# Shaping a minibinder against MYG1 exonuclease

The target is MYG1 exonuclease from Eumetazoa, possibly a single domain of it. Its site combines loops, strands and helices, with aromatic side chains lying among polar and charged ones. All structures and binding outcomes here are computed, and none has been checked by experiment.

Target sequence: MYENFVEEVDAVDNGISQWEEGEPRYVLTTTLSARVARLNPTWNQPNQDTEAGFKRAMDLVREEFLQRVGFYQHSWLPARALVEEALAQRFQVDPSGEIVELAKGGCPWKEHLYHLESGLSPPVTIAFVIYTDQAGQWRVQCVPKEPHSFQSRLPLPEPWRGLRDEALDQVSGIPGCIFVHTSGFIGGHHTREGALSMARATLAQRPCVPQVPY

Starting 94-residue minibinder: SGELFRRIEAIIAEVMRRAREGATQQEALDALMRALDEYALETDSPEDKEFIAKLMHLAEDPQLELGPGATAEQFVAAVNRVYQRLKAERLARQ

The binder initially meets the target mainly through helices 2 and 3. Each design mutates the working design, meaning the best so far, and replaces it only if predicted binding improves.

## The contact faces of helices 2 and 3

Is it true that L41F, replacing a helix 2 leucine that rests on target Thr182, changes binding very little? No, predicted binding deteriorates sharply. Phe41 finds no lasting contact and the binder shifts, suggesting that the rigid ring fits poorly where leucine sat.

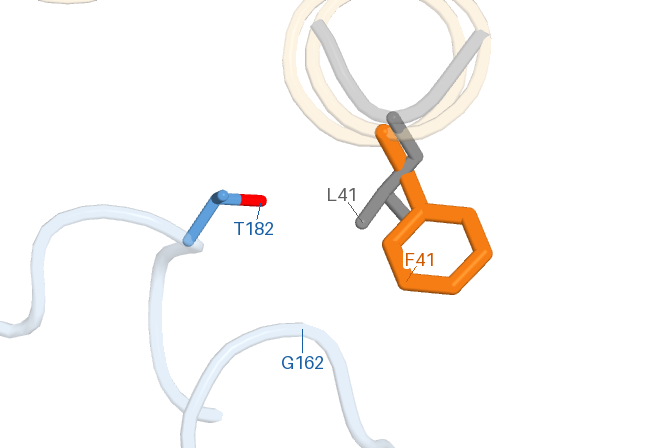
L41F near target Gly162 and Thr182, with the old side chain gray, the new one orange and target residues blue. Dashes in these pictures mark polar contacts in a single prediction; only those that persist from model to model count as bonds in the text.

After E60Y, where the helix 3 glutamate lies against target Phe185 and Ile186, is binding tighter or looser? Tighter, the prediction says, and E60Y joins the working design. Tyr60 keeps both neighbors and also meets target His181, forming a hydrogen bond to it. A ring probably suits this nonpolar patch better than a carboxylate, while the hydroxyl offers the histidine a polar partner.

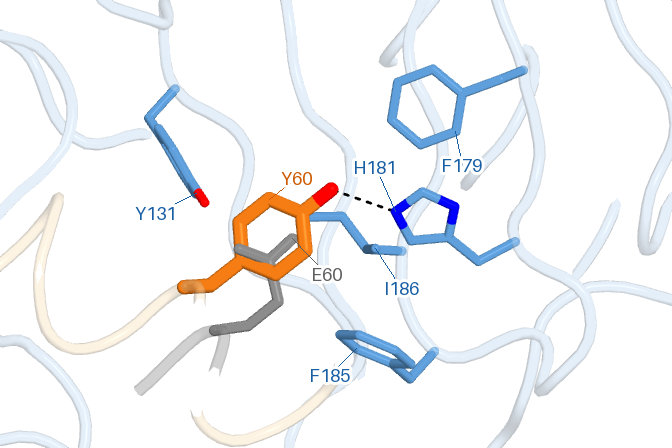
E60Y among target Tyr131, Phe179, His181, Phe185 and Ile186.

Does H57I enhance binding, when the helix 3 histidine touches target Phe150 and Phe185 and hydrogen-bonds to the Phe150 backbone? No, modelled binding is about the same, and histidine stays. Ile57 loses the hydrogen bond but still touches both phenylalanines, so nonpolar contact may suffice here.

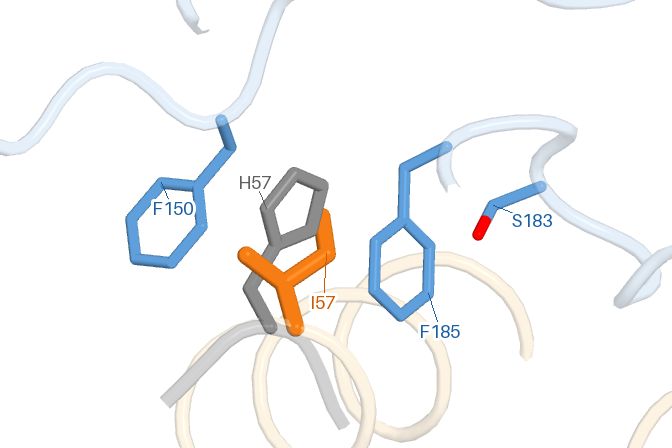
H57I beside target Phe150, Ser183 and Phe185.

Would Q26S/Y60F/R85M compromise the binder's hold? Binder Gln26 touches target Asp133 and hydrogen-bonds to the Gln134 backbone, Tyr60 engages target His181, Phe185 and Ile186, and Arg85 leans on target Tyr26. Yes, the predicted hold is far weaker.

Ser26 only grazes the target and Met85 has no steady partner. Phe60 meets target Arg139, Phe179, Phe185 and Ile186 but leaves His181, as do binder Met33 and Asp37. A new salt bridge from binder Asp30 to target Arg164 does not compensate. The missing hydroxyl may matter, though its effect is not isolated.

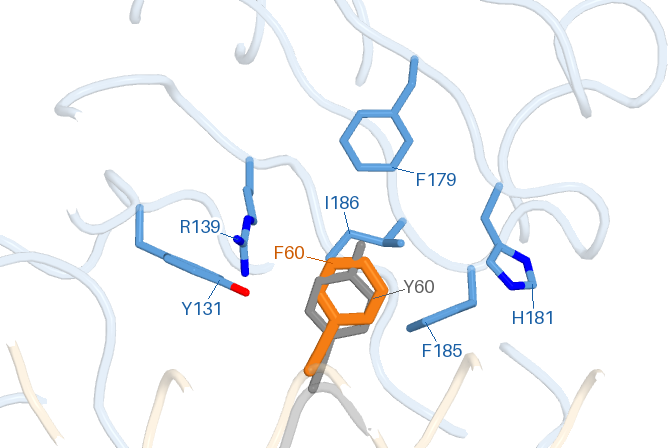
Y60F among target Tyr131, Arg139, Phe179, His181, Phe185 and Ile186.

Does Q63G, removing a helix 3 side chain that touches target Gln134, reduce binding? Yes, computed binding falls steeply. In the shifted complex, Gly63 merely brushes target Trp19 and Glu20, and binder Met33 and Tyr60 both lose target His181. Glycine may loosen the helix as well as remove a contact.

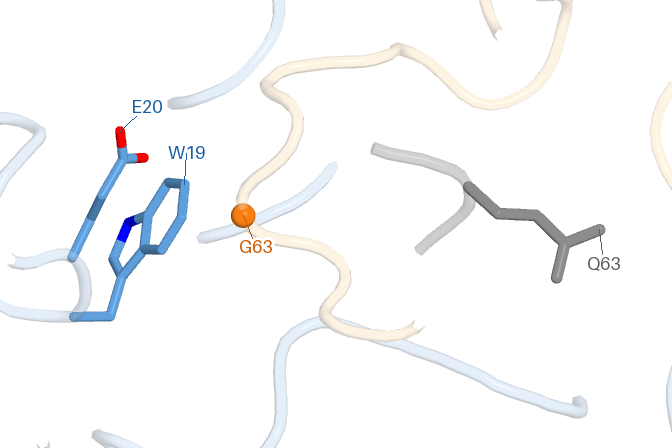
Q63G near target Trp19 and Glu20, with the old binder laid onto the new pose.

Could H57A/D61E/L64I boost binding? Along helix 3, His57 touches target Phe150 and Phe185, Asp61 forms a salt bridge with target Lys110, and Leu64 covers target Gly106, Cys107 and Tyr131. No, binding is expected to stay level, and the mutations are dropped.

Ala57 still touches both phenylalanines without the backbone hydrogen bond, Glu61 preserves the salt bridge, and Ile64 settles on target Cys107 and Pro108. Conserving charge at 61 and nonpolar bulk at 64 probably explains the tolerance.

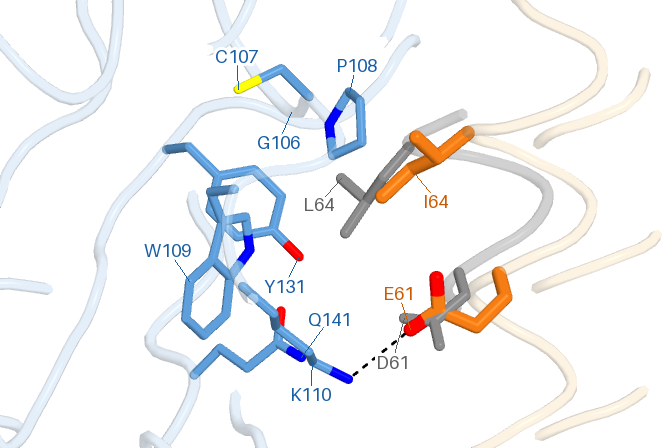
L64I and D61E near target Gly106, Cys107, Pro108, Lys110 and Tyr131.

Is it true that Q25L/H57F/A92W makes little difference? Binder Gln25 hydrogen-bonds to target Gln134, His57 to the backbone of target Phe150, and Ala92 has no regular partner. No, predicted binding is much worse.

Phe57 touches target Pro144, Phe150 and Phe185, while Leu25 and Trp92 make no stable contact. Binder Gln26 also loses its hydrogen bond to target Gln134, and Gln63 its contact there. Releasing that loop is a plausible cause, but any of the three mutations could contribute.

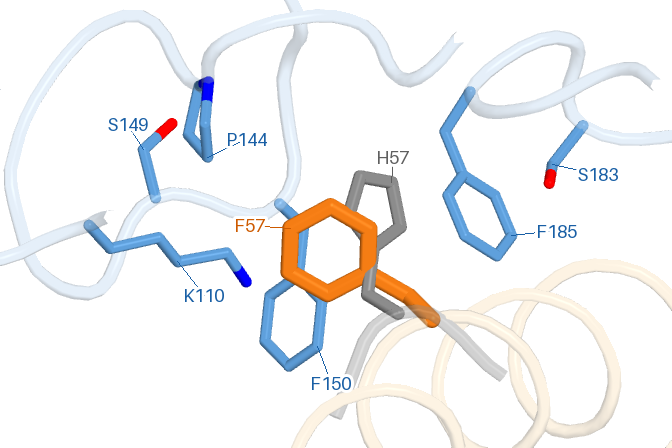
H57F near target Pro144, Ser149, Phe150 and Phe185.

## Helix 4 and the target's His181 loop

After A88F, at a helix 4 alanine with no steady target contact, is binding stronger or weaker? Apparently neither: the prediction is essentially unchanged, and alanine stays. Phe88 also finds no lasting partner, so its extra surface seems to go unused.

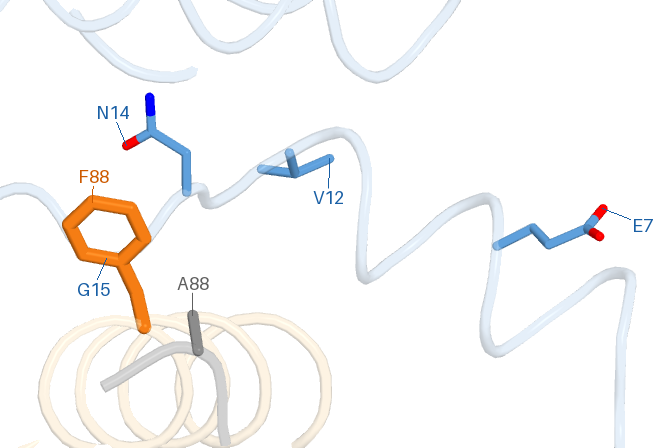
A88F with target Glu7, Val12, Asn14 and Gly15.

Does K54I/M56S/L64G enhance binding? Binder Lys54 lies against target Phe150, Met56 against target His181 and Phe185, and Leu64 against target Gly106, Cys107 and Tyr131. No, it greatly reduces modelled binding.

Ile54 keeps its contact and Ser56 hydrogen-bonds to target His181, but binder Met33 and Tyr60 lose that histidine. Gly64 only skims target Phe71, Ser75 and Pro108. Stripping nonpolar bulk from helix 3 probably undermines its seating, consistent with the earlier tolerance of isoleucine at 64.

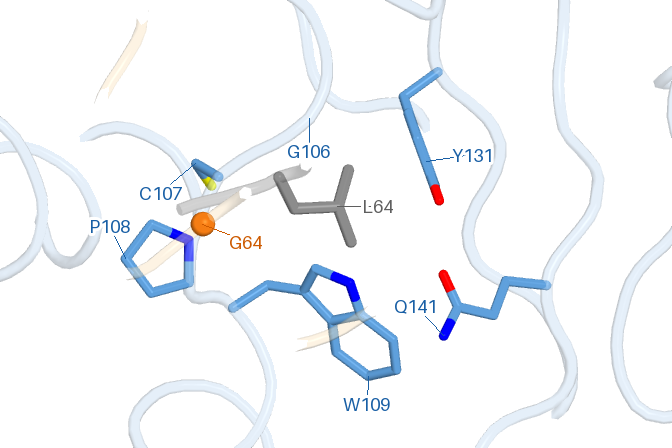
L64G near target Gly106, Cys107, Pro108 and Tyr131.

Would L91M, at a helix 4 leucine without a regular target partner, compromise the hold? Unlikely, since the predicted hold stays about the same, and leucine is retained. Met91 makes no steady contact either, as might be expected of a mild swap outside the contact surface.

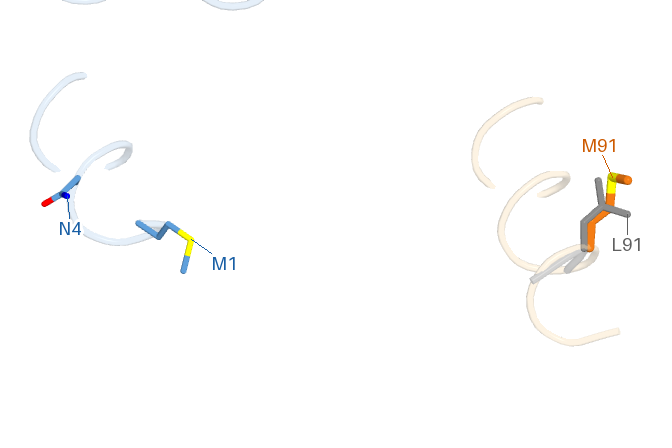
L91M with target Met1 and Asn4.

Does D37Y reduce binding, when the helix 2 aspartate hydrogen-bonds to target His181 and to both the side chain and backbone of Thr182? Yes, predicted binding drops drastically. The binder cannot be placed reliably, so the contacts of Tyr37 are unknown. A bulky ring probably cannot reproduce the short carboxylate's hydrogen bonds.

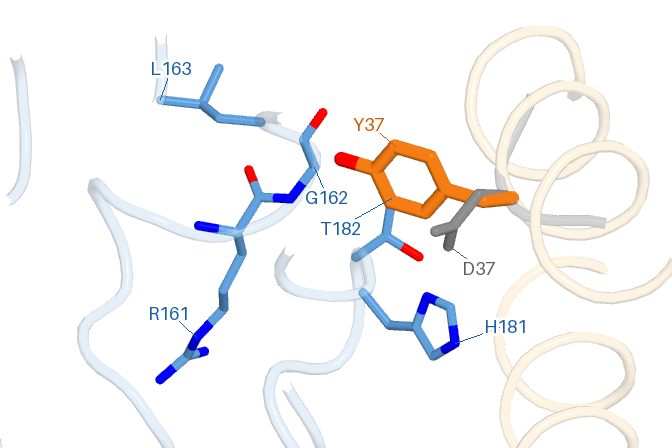
D37Y laid onto the earlier design's pose, near target Gly162, His181 and Thr182.

## The target's Gln134 loop and the surrounding surface

Could L58I/Q63Y/Q84I boost binding? Binder Leu58 touches target Phe150, Gln63 touches target Gln134, and Gln84 has no consistent contact. No, computed binding stays level, and the working design stands.

Ile58 keeps its neighbor, Ile84 remains unengaged, and Tyr63 stays on target Gln134, adding a hydrogen bond to its backbone. Binder Tyr60 loses target His181, so gain and loss may cancel. Position 63 evidently accepts a large side chain more readily than glycine.

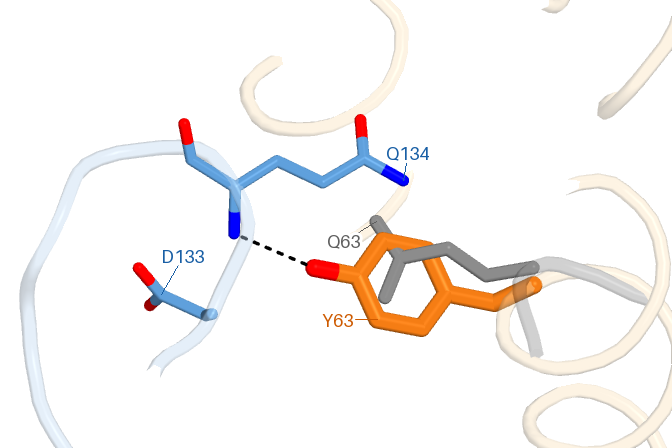
Q63Y beside target Asp133 and Gln134, with the old binder laid onto the new pose.

Is it true that A53L/H57K/E89L hardly alters binding? Binder Ala53 grazes target Ser183, His57 sits against target Phe150 and Phe185, and Glu89 lacks a steady partner. No, predicted binding deteriorates.

Lys57 preserves the histidine's contacts, Leu53 reaches target Thr182, and Leu89 reaches target Trp19. However, binder Met33 and Asp37 lose target His181. The larger residue at 53 may nudge helix 2 off the histidine, although it is not tested alone.

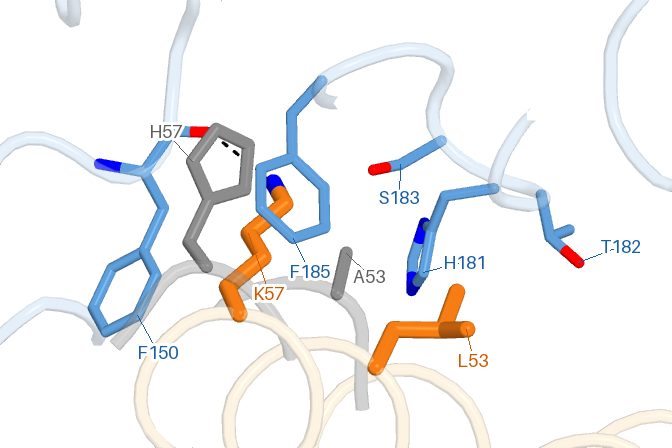
H57K and A53L near target Phe150, His181, Thr182, Ser183 and Phe185.

After Q26M/R85N/A92D, does the binder hold more or less tightly? Binder Gln26 contacts target Asp133 and the Gln134 backbone, Arg85 contacts target Tyr26, and Ala92 is unengaged. Neither, by the prediction, so the mutations are set aside.

Met26 gives up the backbone hydrogen bond but lies against both loop residues, while Asn85 and Asp92 have no lasting contacts. That packing, perhaps helped by a new salt bridge from binder Asp30 to target Arg164, may offset the loss.

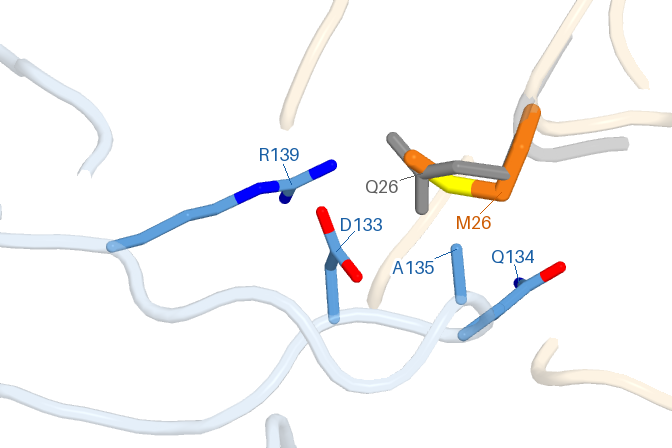
Q26M beside target Asp133, Gln134, Ala135 and Arg139.

Does R85F, replacing the helix 4 arginine that rests on target Tyr26, enhance binding? No, modelled binding is about the same, and arginine stays. Phe85 makes no steady contact and the binder keeps its position, suggesting that the arginine's contact contributes little.

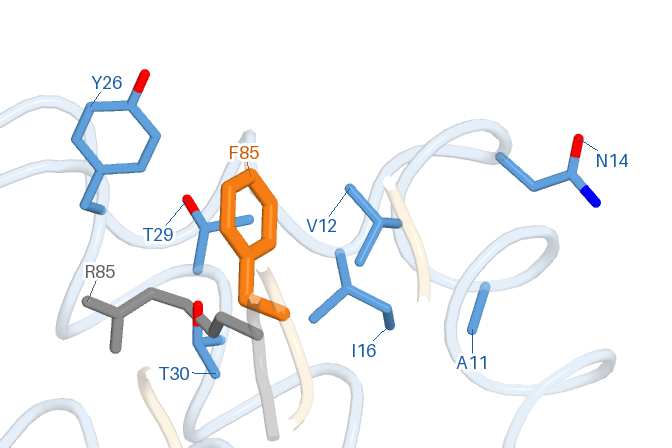
R85F with target Ile16, Tyr26, Thr29 and Thr30.

## The target's His181 and Phe150 loops

Would M33Y/D37Y/Q63N compromise the hold? Binder Met33 touches target His181, Asp37 hydrogen-bonds to target His181 and Thr182, and Gln63 touches target Gln134. Yes, the hold is predicted to weaken severely. No trustworthy arrangement emerges from which to read contacts. D37Y alone does similar damage and could account for this result, leaving the other two mutations unjudged.

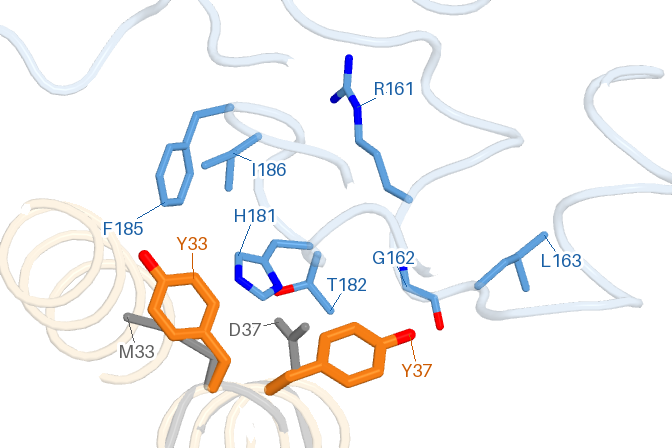
D37Y and M33Y laid onto the earlier design's pose, near target His181, Thr182, Phe185 and Ile186.

Does R18M/H57Q/P62V reduce binding? Binder Arg18, in helix 1, and Pro62, in helix 3, have no steady contacts, while His57 touches target Phe150 and Phe185 and hydrogen-bonds to the Phe150 backbone. No, predicted binding increases, and all three mutations enter the working design.

Gln57 reproduces the histidine's contacts, Val62 brushes target Val27, and Met18 stays unengaged. These contacts do not clearly explain the gain. Replacing proline may let helix 3 settle more favorably, but no single mutation can take the credit.

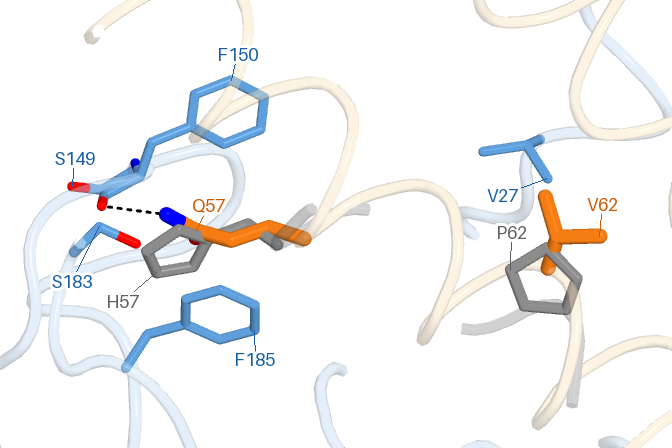
H57Q and P62V near target Val27, Ser149, Phe150, Ser183 and Phe185.

## The whole interface

The best design overall carries R18M/H57Q/E60Y/P62V. It is predicted to bind far better than the start, and its interface is modelled with confidence.

Final sequence: SGELFRRIEAIIAEVMRMAREGATQQEALDALMRALDEYALETDSPEDKEFIAKLMQLAYDVQLELGPGATAEQFVAAVNRVYQRLKAERLARQ

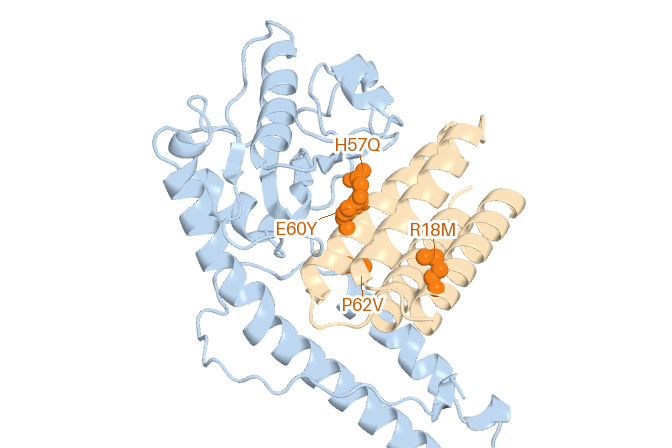
The final complex, with the target pale blue, the binder pale orange and side chains that differ from the start as orange spheres.

What does this target want from a binder? The predictions favor a close fit around target His181, Thr182, Phe185 and Ile186. On the binder, that means a short hydrogen-bonding Asp37, aliphatic Leu41, flexible nonpolar Met33 and Met56, and aromatic Tyr60, the only mutation shown to help on its own. Several weaker designs lose the contact between Met33 and target His181, whereas Tyr60's bond to that histidine is lost once without a net cost.

Around this center, the predictions favor binder positions 54, 57 and 58 covering target Phe150, with some freedom at 57. They also favor an acid at 61 facing target Lys110, an aliphatic side chain at 64 beside target Cys107, and side chains at 25, 26 and 63 long enough to reach target Gln134, as glutamine does.

The predictions argue against tyrosine at 37, phenylalanine at 41 and glycine at 63, and less directly against trimming positions 56 and 64. Single nonpolar substitutions along helix 4 bring no predicted benefit.